# A minibinder on a Maribacter TetR family regulator

The target has only one tryptophan in the chain shown, and it sits in the binding site, in a patch where the target's helices meet a short loop. The target is a TetR family transcriptional regulator from an unclassified Maribacter, and the chain may be one domain of the full protein. TetR family proteins typically bind DNA and regulate transcription.

Target sequence: MSRKKEYVEDLVVEKAMHTFWANGFSCTSVRLLEKEMGINQFSIYSSFGSKNGLFLEVLKKYKSHIKATFLKDLLYSKGHLDDLRFFLLAYGHGIQSGENPYGCLMMNTGMEVGEKDPEIAIEIDNHFAFLRKTFYDLFEKIKFNEELPIQFDSVKYAAYLLGSIQGLSLFAKNHSIKAVDDYIDTVMSNFK

Starting design, a 63-residue minibinder: MSLSEYFEEAFRRFLEERGLPADRLRSSSLARRFSRYTRSILDYFREESRRSGSGRKPLFPFL

A model of the two together, with the target as the first chain:
Amino acid sequence: MSRKKEYVEDLVVEKAMHTFWANGFSCTSVRLLEKEMGINQFSIYSSFGSKNGLFLEVLKKYKSHIKATFLKDLLYSKGHLDDLRFFLLAYGHGIQSGENPYGCLMMNTGMEVGEKDPEIAIEIDNHFAFLRKTFYDLFEKIKFNEELPIQFDSVKYAAYLLGSIQGLSLFAKNHSIKAVDDYIDTVMSNFK
Amino acid sequence: MSLSEYFEEAFRRFLEERGLPADRLRSSSLARRFSRYTRSILDYFREESRRSGSGRKPLFPFL
């Protein structure tokens, strides 16, 4: 695939992502996708196979976007509790400075389609498993650096951290800076 | 207050709450580690603002 074609496909998938994120899978028609992506139905089916195939690419793009933009700093962390605190501060205040009337694409998709579409369900599971793995690996590095005890249950606390970050996402939208900082401090106090 | 100014204040408060000297730690490895995380967010907003082109506030994805 030429560089020019790859660039065009990246742009149209990003437009599709925003469309699905705003409307949900079921309520996004191919006609709406044509309008928002700026390409015709033949091009959509030729490149992506189906609306379902396009949506799977959208979910992969959502995950890749998160990974490449701000989760990468945790992936490449050398394993310090302050790195996690700094991530939570940056993420929580990022939510307050950005806009997101739609919520989490992955969580919303999981609630909308559930087990009715196995390929979509697998992609959702892969996303949250990837997040838990990222946090697990971070905690193992922190234990290696002796900032947490060797018996610290990194599996249990990776799940806890994921839930806490999801809570932070919703909490930060509607609460003061002080409240968000206090929430983050409280979350961090549990890693001992 | 801009997001950048906000992050500078957040780091200042982080140091103050721990009794650490903000002016002596500005170029420390701790400051560089904090800056890595906040810069990722600032770069995200800068890039998304360029792509949107409409003047709309860019979307910030939830994990």

The tryptophan is Trp21, and the binder's Leu59 rests against it. The binder has two helices and a C-terminal tail. Helix 1 runs along target residues such as Phe86, His93 and Asp181. Helix 2 crosses Thr69, Phe70, Asp73, Asp83 and Phe86. The tail, from about Lys57 to Leu63, lies among Trp21, Tyr62, Ile66, Tyr91 and the loop around Asn100.

All structures and outcomes here are a prediction model's reading of the interface, not laboratory measurements. Whether any of these designs really binds is unknown. Each candidate is compared with the template, the best-ranked design so far.

## Helix 2 and the tail

The first candidate carries two changes, Phe45Trp in helix 2 and Phe62Tyr in the tail. It is inferior by the score, and the template stays. Phe45 lies against the target's Gly94, Ser97 and Gly98, whereas Trp45 touches only Glu99. Tyr62 keeps its backbone hydrogen bond to the target's Tyr62 and most of its neighbors, but loses Lys173. Tryptophan's extra bulk may suit the small glycines and serine poorly, though the pair does not show which change matters.

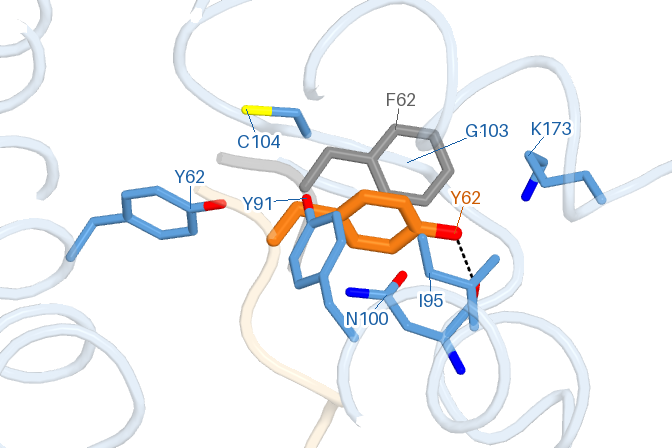
Close-up of Phe62Tyr, with the old side chain in gray, the new one in orange and target residues including Tyr62, Ile95, Asn100 and Lys173 in blue. The close-ups each come from a single predicted structure, whose polar contacts are dashed; the discussion ignores those that don't recur across predictions.

The next candidate is Arg33Glu, in helix 2. It is expected to hurt badly, so the template is unchanged. Arg33 forms a salt bridge with the target's Asp83 and rests against His80 and Phe86. With glutamate, the model no longer places the binder reliably, so there are no new contacts to read. The likely reason is charge: glutamate puts a negative group where the target is already negative.

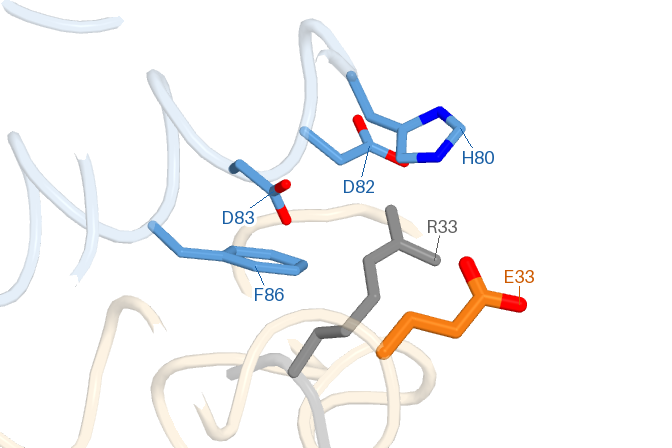
Close-up of Arg33Glu, laid onto the earlier design's pose, with target residues His80, Asp82, Asp83 and Phe86.

## Helix 1 and the tail

Phe7His and Pro61Arg come together in one candidate. It is a far poorer predicted binder, and the template holds. In the template, Phe7 of helix 1 covers the target's Ala90 and His93, while Pro61 in the tail sits among Trp21, Tyr62, Ile66 and Phe70. The variant has no trustworthy placement. Both changes bring more polar side chains to largely nonpolar surroundings, which may be the problem, but their effects cannot be separated.

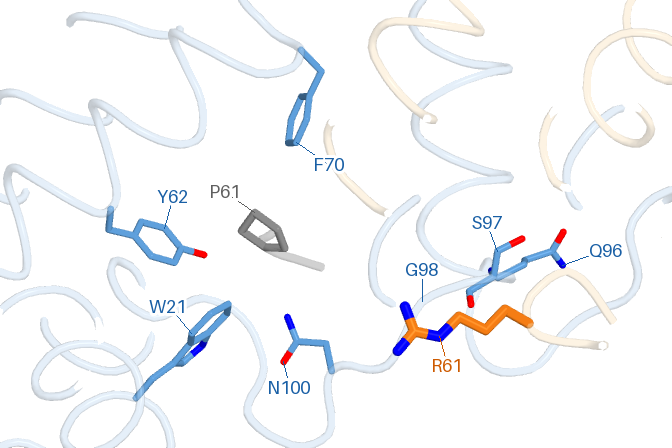
Close-up of Pro61Arg, laid onto the earlier design's pose, with target residues including Trp21, Tyr62, Phe70 and Asn100.

Another candidate pairs Leu3Ala, near the start of helix 1, with Phe62Thr in the tail. By the score it is inferior by a wide margin, and the template remains. Leu3 touches Ser97. Phe62 reaches Ile95, Asn100, Gly103, Cys104, Ser169 and Lys173, and its backbone bonds to the target's Tyr62. The variant's position is too uncertain to compare. Both new side chains are smaller and offer less nonpolar surface, a possible reason that cannot be assigned to either one.

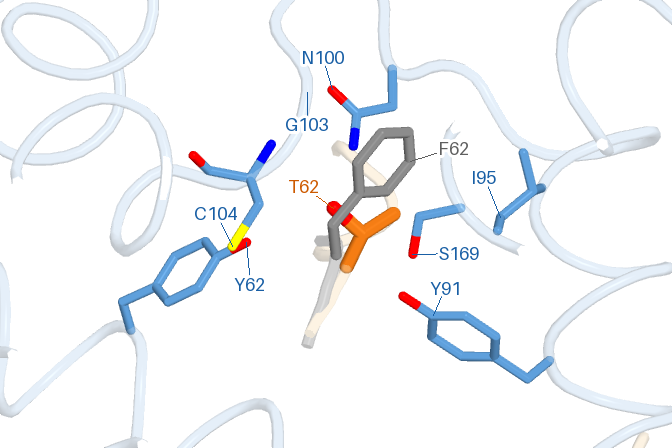
Close-up of Phe62Thr, with target residues including Tyr62, Ile95, Asn100 and Ser169.

Lys57His changes one residue at the start of the tail. It is expected to hurt severely, and the template does not move. Lys57 only grazes the target's Ser97, Gly98 and Glu99, and the histidine variant gives no dependable pose. Contacts this slight do not explain so large a drop.

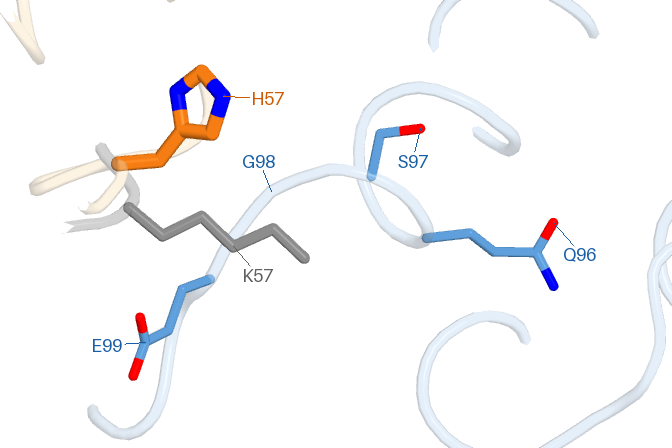
Close-up of Lys57His, laid onto the earlier design's pose, with target residues Gln96, Ser97, Gly98 and Glu99.

## The middle of helix 2

Arg33Tyr returns to the position facing Asp83. This candidate is a much poorer predicted binder, leaving the template as it was. Tyrosine is large and could in principle lie against Phe86, but it cannot replace arginine's salt bridge with Asp83. That missing positive charge is the simplest inference, since the model finds no reliable pose to examine.

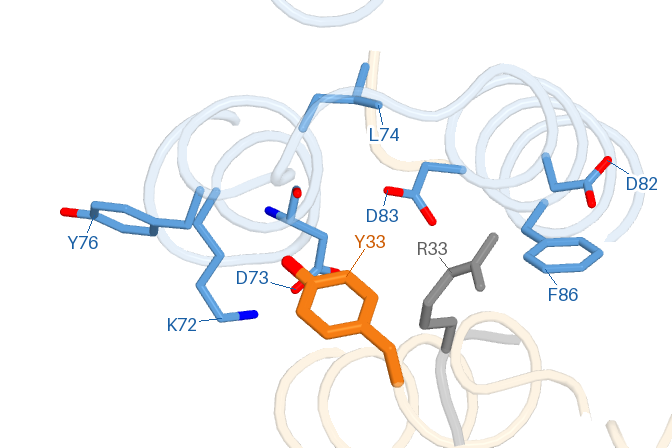
Close-up of Arg33Tyr, laid onto the earlier design's pose, with target residues including Asp73, Asp82, Asp83 and Phe86.

One helical turn on, the candidate is Tyr37Leu. It is far inferior by the score; the template stays in place. Tyr37's side chain hydrogen-bonds to the backbone of the target's Asp73, and its ring covers Asp73, Leu74, Asp83, Phe86 and Phe87. Leu37 touches Asp73, Phe86 and Ala90, and makes only a backbone hydrogen bond to Asp73. Ser40 also loses its hydrogen bond to Asp73. Leucine lacks the aromatic ring that spans this surface, which probably contributes.

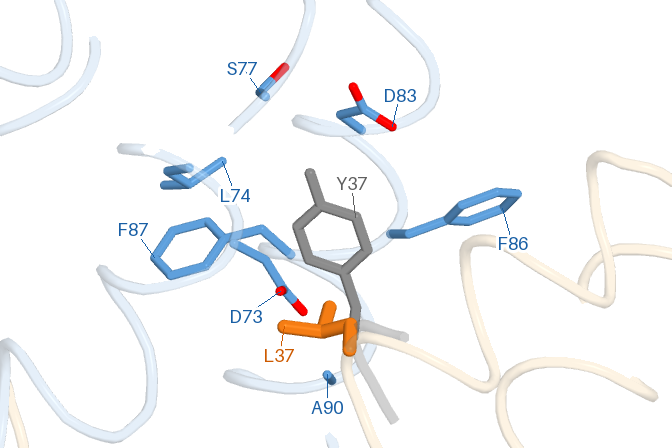
Close-up of Tyr37Leu, with target residues including Asp73, Leu74, Asp83, Phe86 and Phe87.

## The end of the tail

Phe62Val is tried alone. It is a poorer predicted binder, so the template is kept. Val62 retains the backbone hydrogen bond to the target's Tyr62 and still meets Ile95, Asn100, Gly103 and Cys104, but no longer reaches Ser169 or Lys173. Nearby, Pro61 loses Tyr62, and Leu3 loses Ser97. Valine's smaller size fits the shorter reach, but the contacts do not establish that this causes the drop.

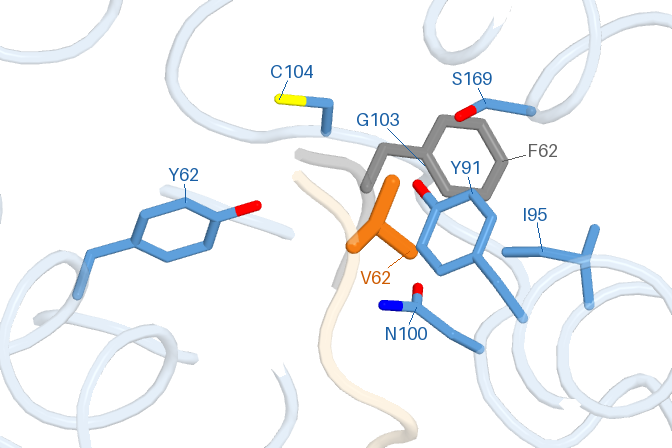
Close-up of Phe62Val, with target residues including Tyr62, Ile95, Asn100 and Ser169.

## The acidic patches

Glu17Arg changes helix 1 where it passes the target's Asp181, Asp182 and Asp185. It is expected to help, and this candidate becomes the template. Glu17 sits close to Asp185, negative beside negative. Arg17 instead forms salt bridges with Asp182 and Asp185 and lies against Asp181. Some contacts elsewhere shift, including the loss of Ile177 by Tyr6, but the reversal of charge is a plausible reason for the gain.

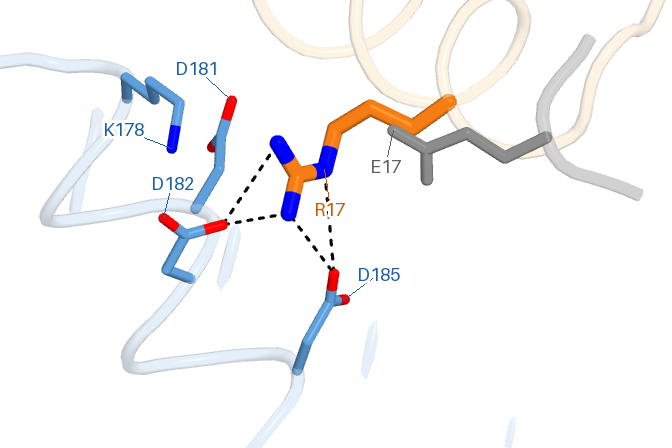
Close-up of Glu17Arg, with target residues Lys178, Asp181, Asp182 and Asp185.

On the new template, Arg33Asn tests the other acidic patch. The result is far inferior by the score, and the Arg17 template stands. Arg33 still pairs with Asp83 and touches Phe86. Asparagine is shorter and uncharged, so it cannot make that salt bridge, which probably matters here. The model loses its grip on the pose.

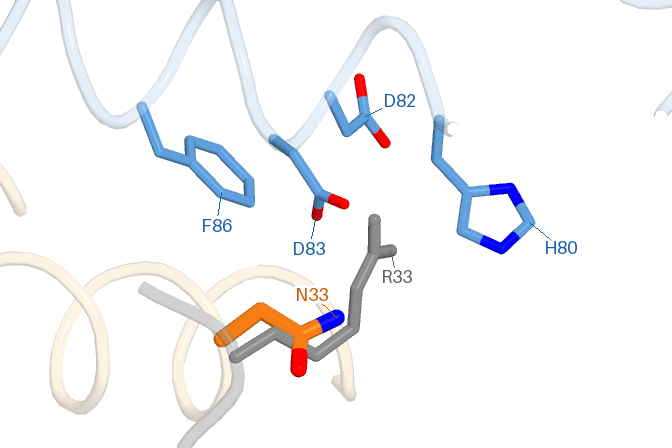
Close-up of Arg33Asn, with target residues His80, Asp82, Asp83 and Phe86.

## Helix 2 against the loop

Ser40Pro in helix 2 and Phe60Leu in the tail arrive together. The candidate is superior by the score and becomes the template. Ser40 touches Thr69 and hydrogen-bonds to Asp73; Pro40 gives up that bond and rests against Thr69 and Lys72. Phe60 meets Phe70, Tyr91, Gly94, Ile95 and Glu99, while Leu60 keeps only Phe70 and Gly94, plus a backbone hydrogen bond to Asn100. The altered residues touch less of the target, so the contacts do not explain the gain, nor can it be credited to one change.

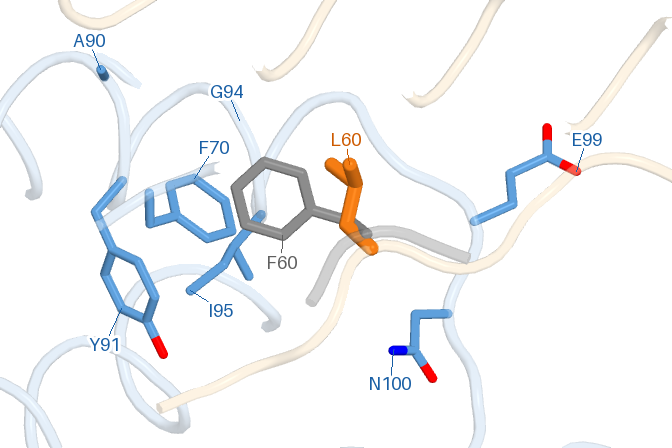
Close-up of Phe60Leu, with target residues including Phe70, Tyr91, Gly94, Glu99 and Asn100.

The next pair is Glu48Gln in helix 2 and Lys57Arg in the tail. It is predicted to be about level, and the template is retained. Glu48 lies near the target's Glu14, an unfavorable match of charges, and Gln48 only brushes Glu14 and His65. Arg57 preserves the salt bridge that Lys57 makes with Glu99. Keeping that positive charge may help explain why little changes.

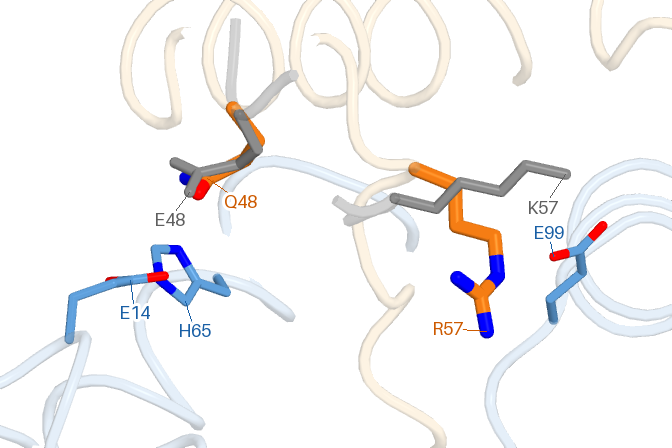
Close-up of Glu48Gln and Lys57Arg, with target residues Glu14, His65 and Glu99.

## Both helices

Tyr6Lys in helix 1 is combined with Tyr37Glu in helix 2. This is a drastically poorer predicted binder, and the template survives. Tyr6 lies against Gln96, Ser97 and Ile177; Tyr37 covers Asp73, Leu74, Asp83, Phe86 and Phe87. No secure pose emerges for the variant. Glutamate would bring negative charge near Asp73 and Asp83, a likely burden, although Tyr6Lys may also contribute.

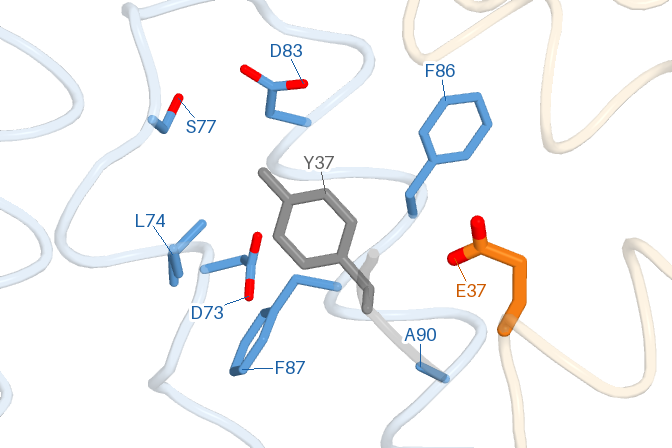
Close-up of Tyr37Glu, laid onto the earlier design's pose, with target residues including Asp73, Asp83, Phe86 and Phe87.

## The tail and its helix 2 neighbor

Phe62Ala strips the tail residue down to a methyl group. The score barely separates it from the template, which is not replaced. Ala62 touches only Cys104 but keeps the backbone hydrogen bond to the target's Tyr62. Leu60 also gains a backbone hydrogen bond with Glu99. The retained backbone link may be enough to hold this end of the tail.

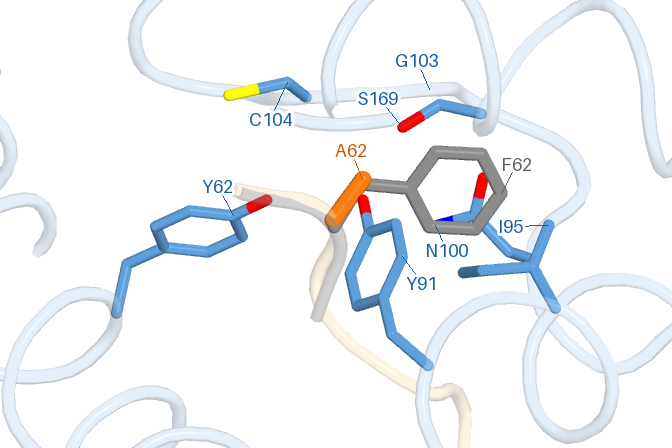
Close-up of Phe62Ala, with target residues including Tyr62, Ile95, Cys104 and Ser169.

A further candidate joins Tyr6Ala in helix 1 to Ile41Val in helix 2. It is expected to help and takes over as the template. Tyr6 loses its contacts with Gln96 and Ile177, leaving Ala6 just skimming His93 and Ser97. Val41 keeps Thr69 and Phe70 but gives up Ala90. Phe11 gains Phe86. Both side chains shrink and most direct contact is lost, so the contacts leave the improvement unexplained and its source unresolved.

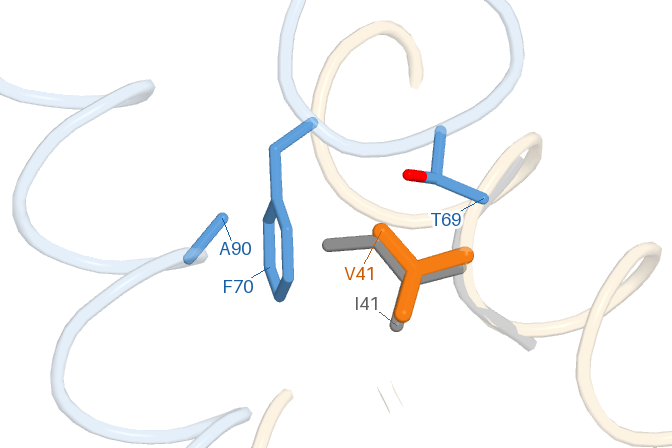
Close-up of Ile41Val, with target residues Thr69, Phe70 and Ala90.

Val41Ile, which restores the earlier residue, is paired with Phe62Pro. The outcome is essentially a tie, and the template remains. Ile41 touches Thr69 and Phe70, just as Val41 does. Pro62 keeps the backbone hydrogen bond to Tyr62 and meets Ile95, Gly103 and Cys104, but loses Asn100, Ser169 and Lys173. The preserved backbone bond may again limit the cost.

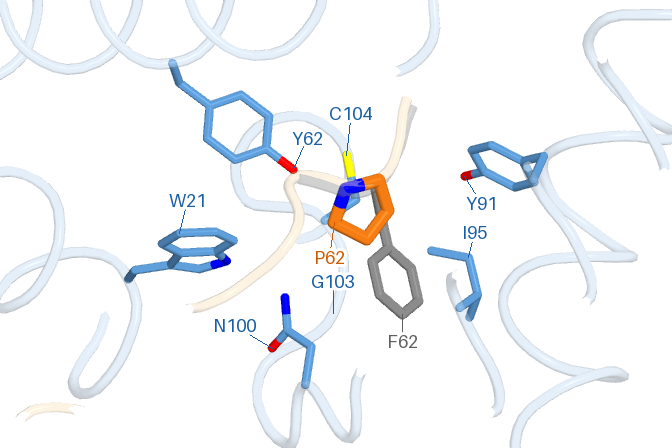
Close-up of Phe62Pro, with target residues including Tyr62, Ile95, Gly103 and Cys104.

Arg36Gln in helix 2 and Pro61Asn in the tail form another pair. The candidate is expected to hurt greatly, and the template is not displaced. Arg36 lies against Asp73, while Pro61 rests on Tyr62, His65 and Ile66. The variant has no pose worth interpreting. Glutamine removes a positive charge beside an aspartate, one possible reason, but Pro61Asn could be equally important.

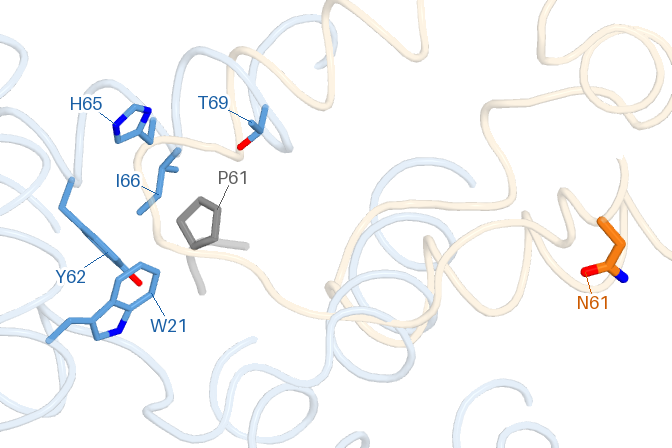
Close-up of Pro61Asn, laid onto the earlier design's pose, with target residues including Trp21, Tyr62, His65 and Ile66.

## The final design

The overall best is the template with Glu17Arg, Ser40Pro, Phe60Leu, Tyr6Ala and Ile41Val. It is predicted to be far better than the starting design.

Final design: MSLSEAFEEAFRRFLERRGLPADRLRSSSLARRFSRYTRPVLDYFREESRRSGSGRKPLLPFL

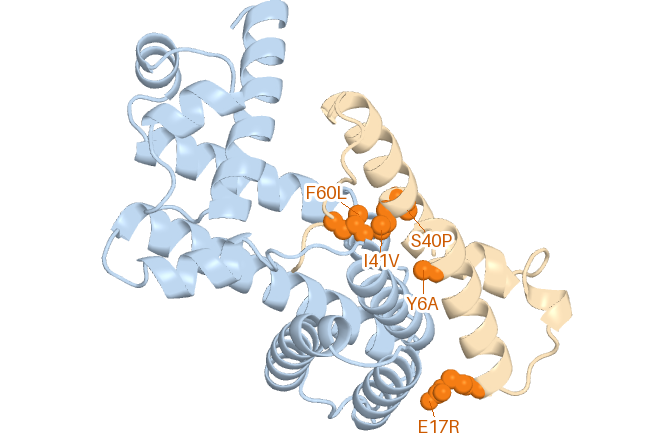
The whole final complex, with the target in pale blue, the binder in pale orange and the side chains that differ from the starting design as orange spheres.

## What this target wants from a binder

The predictions favor positive charge facing the target's acidic patches. Position 33 is the clearest case: arginine pairs with Asp83, and glutamate, tyrosine and asparagine each fare far worse alone. At position 17, arginine improves on glutamate beside Asp182 and Asp185. Arg36 near Asp73 is worth keeping, though its only test came with another change.

Position 37 favors tyrosine, whose ring covers Asp73, Leu74, Asp83, Phe86 and Phe87. Leucine alone is much poorer, and glutamate is best avoided, though it was tried only in a pair.

In the tail, lysine at position 57 is a sound choice. Histidine is strongly disfavored, while arginine appears tolerable alongside Glu48Gln. Proline at 61 suits the nonpolar surroundings, but the evidence against arginine and asparagine comes from pairs. Position 62 is more forgiving on later templates: alanine alone and proline in a pair roughly hold level, although valine is poorer on the starting template. Its backbone bond to Tyr62 is a feature to preserve.

Smaller side chains at 6, 41 and 60, and proline at 40, are compatible with improvement, but their separate effects are unknown. Leu59 against Trp21 and Leu63 among Ile66, Phe87, Tyr91, Leu131 and Ile165 look like useful nonpolar anchors, though neither was tested. Above all, avoid negative charge facing the aspartates, and do not judge a change by its contact area alone.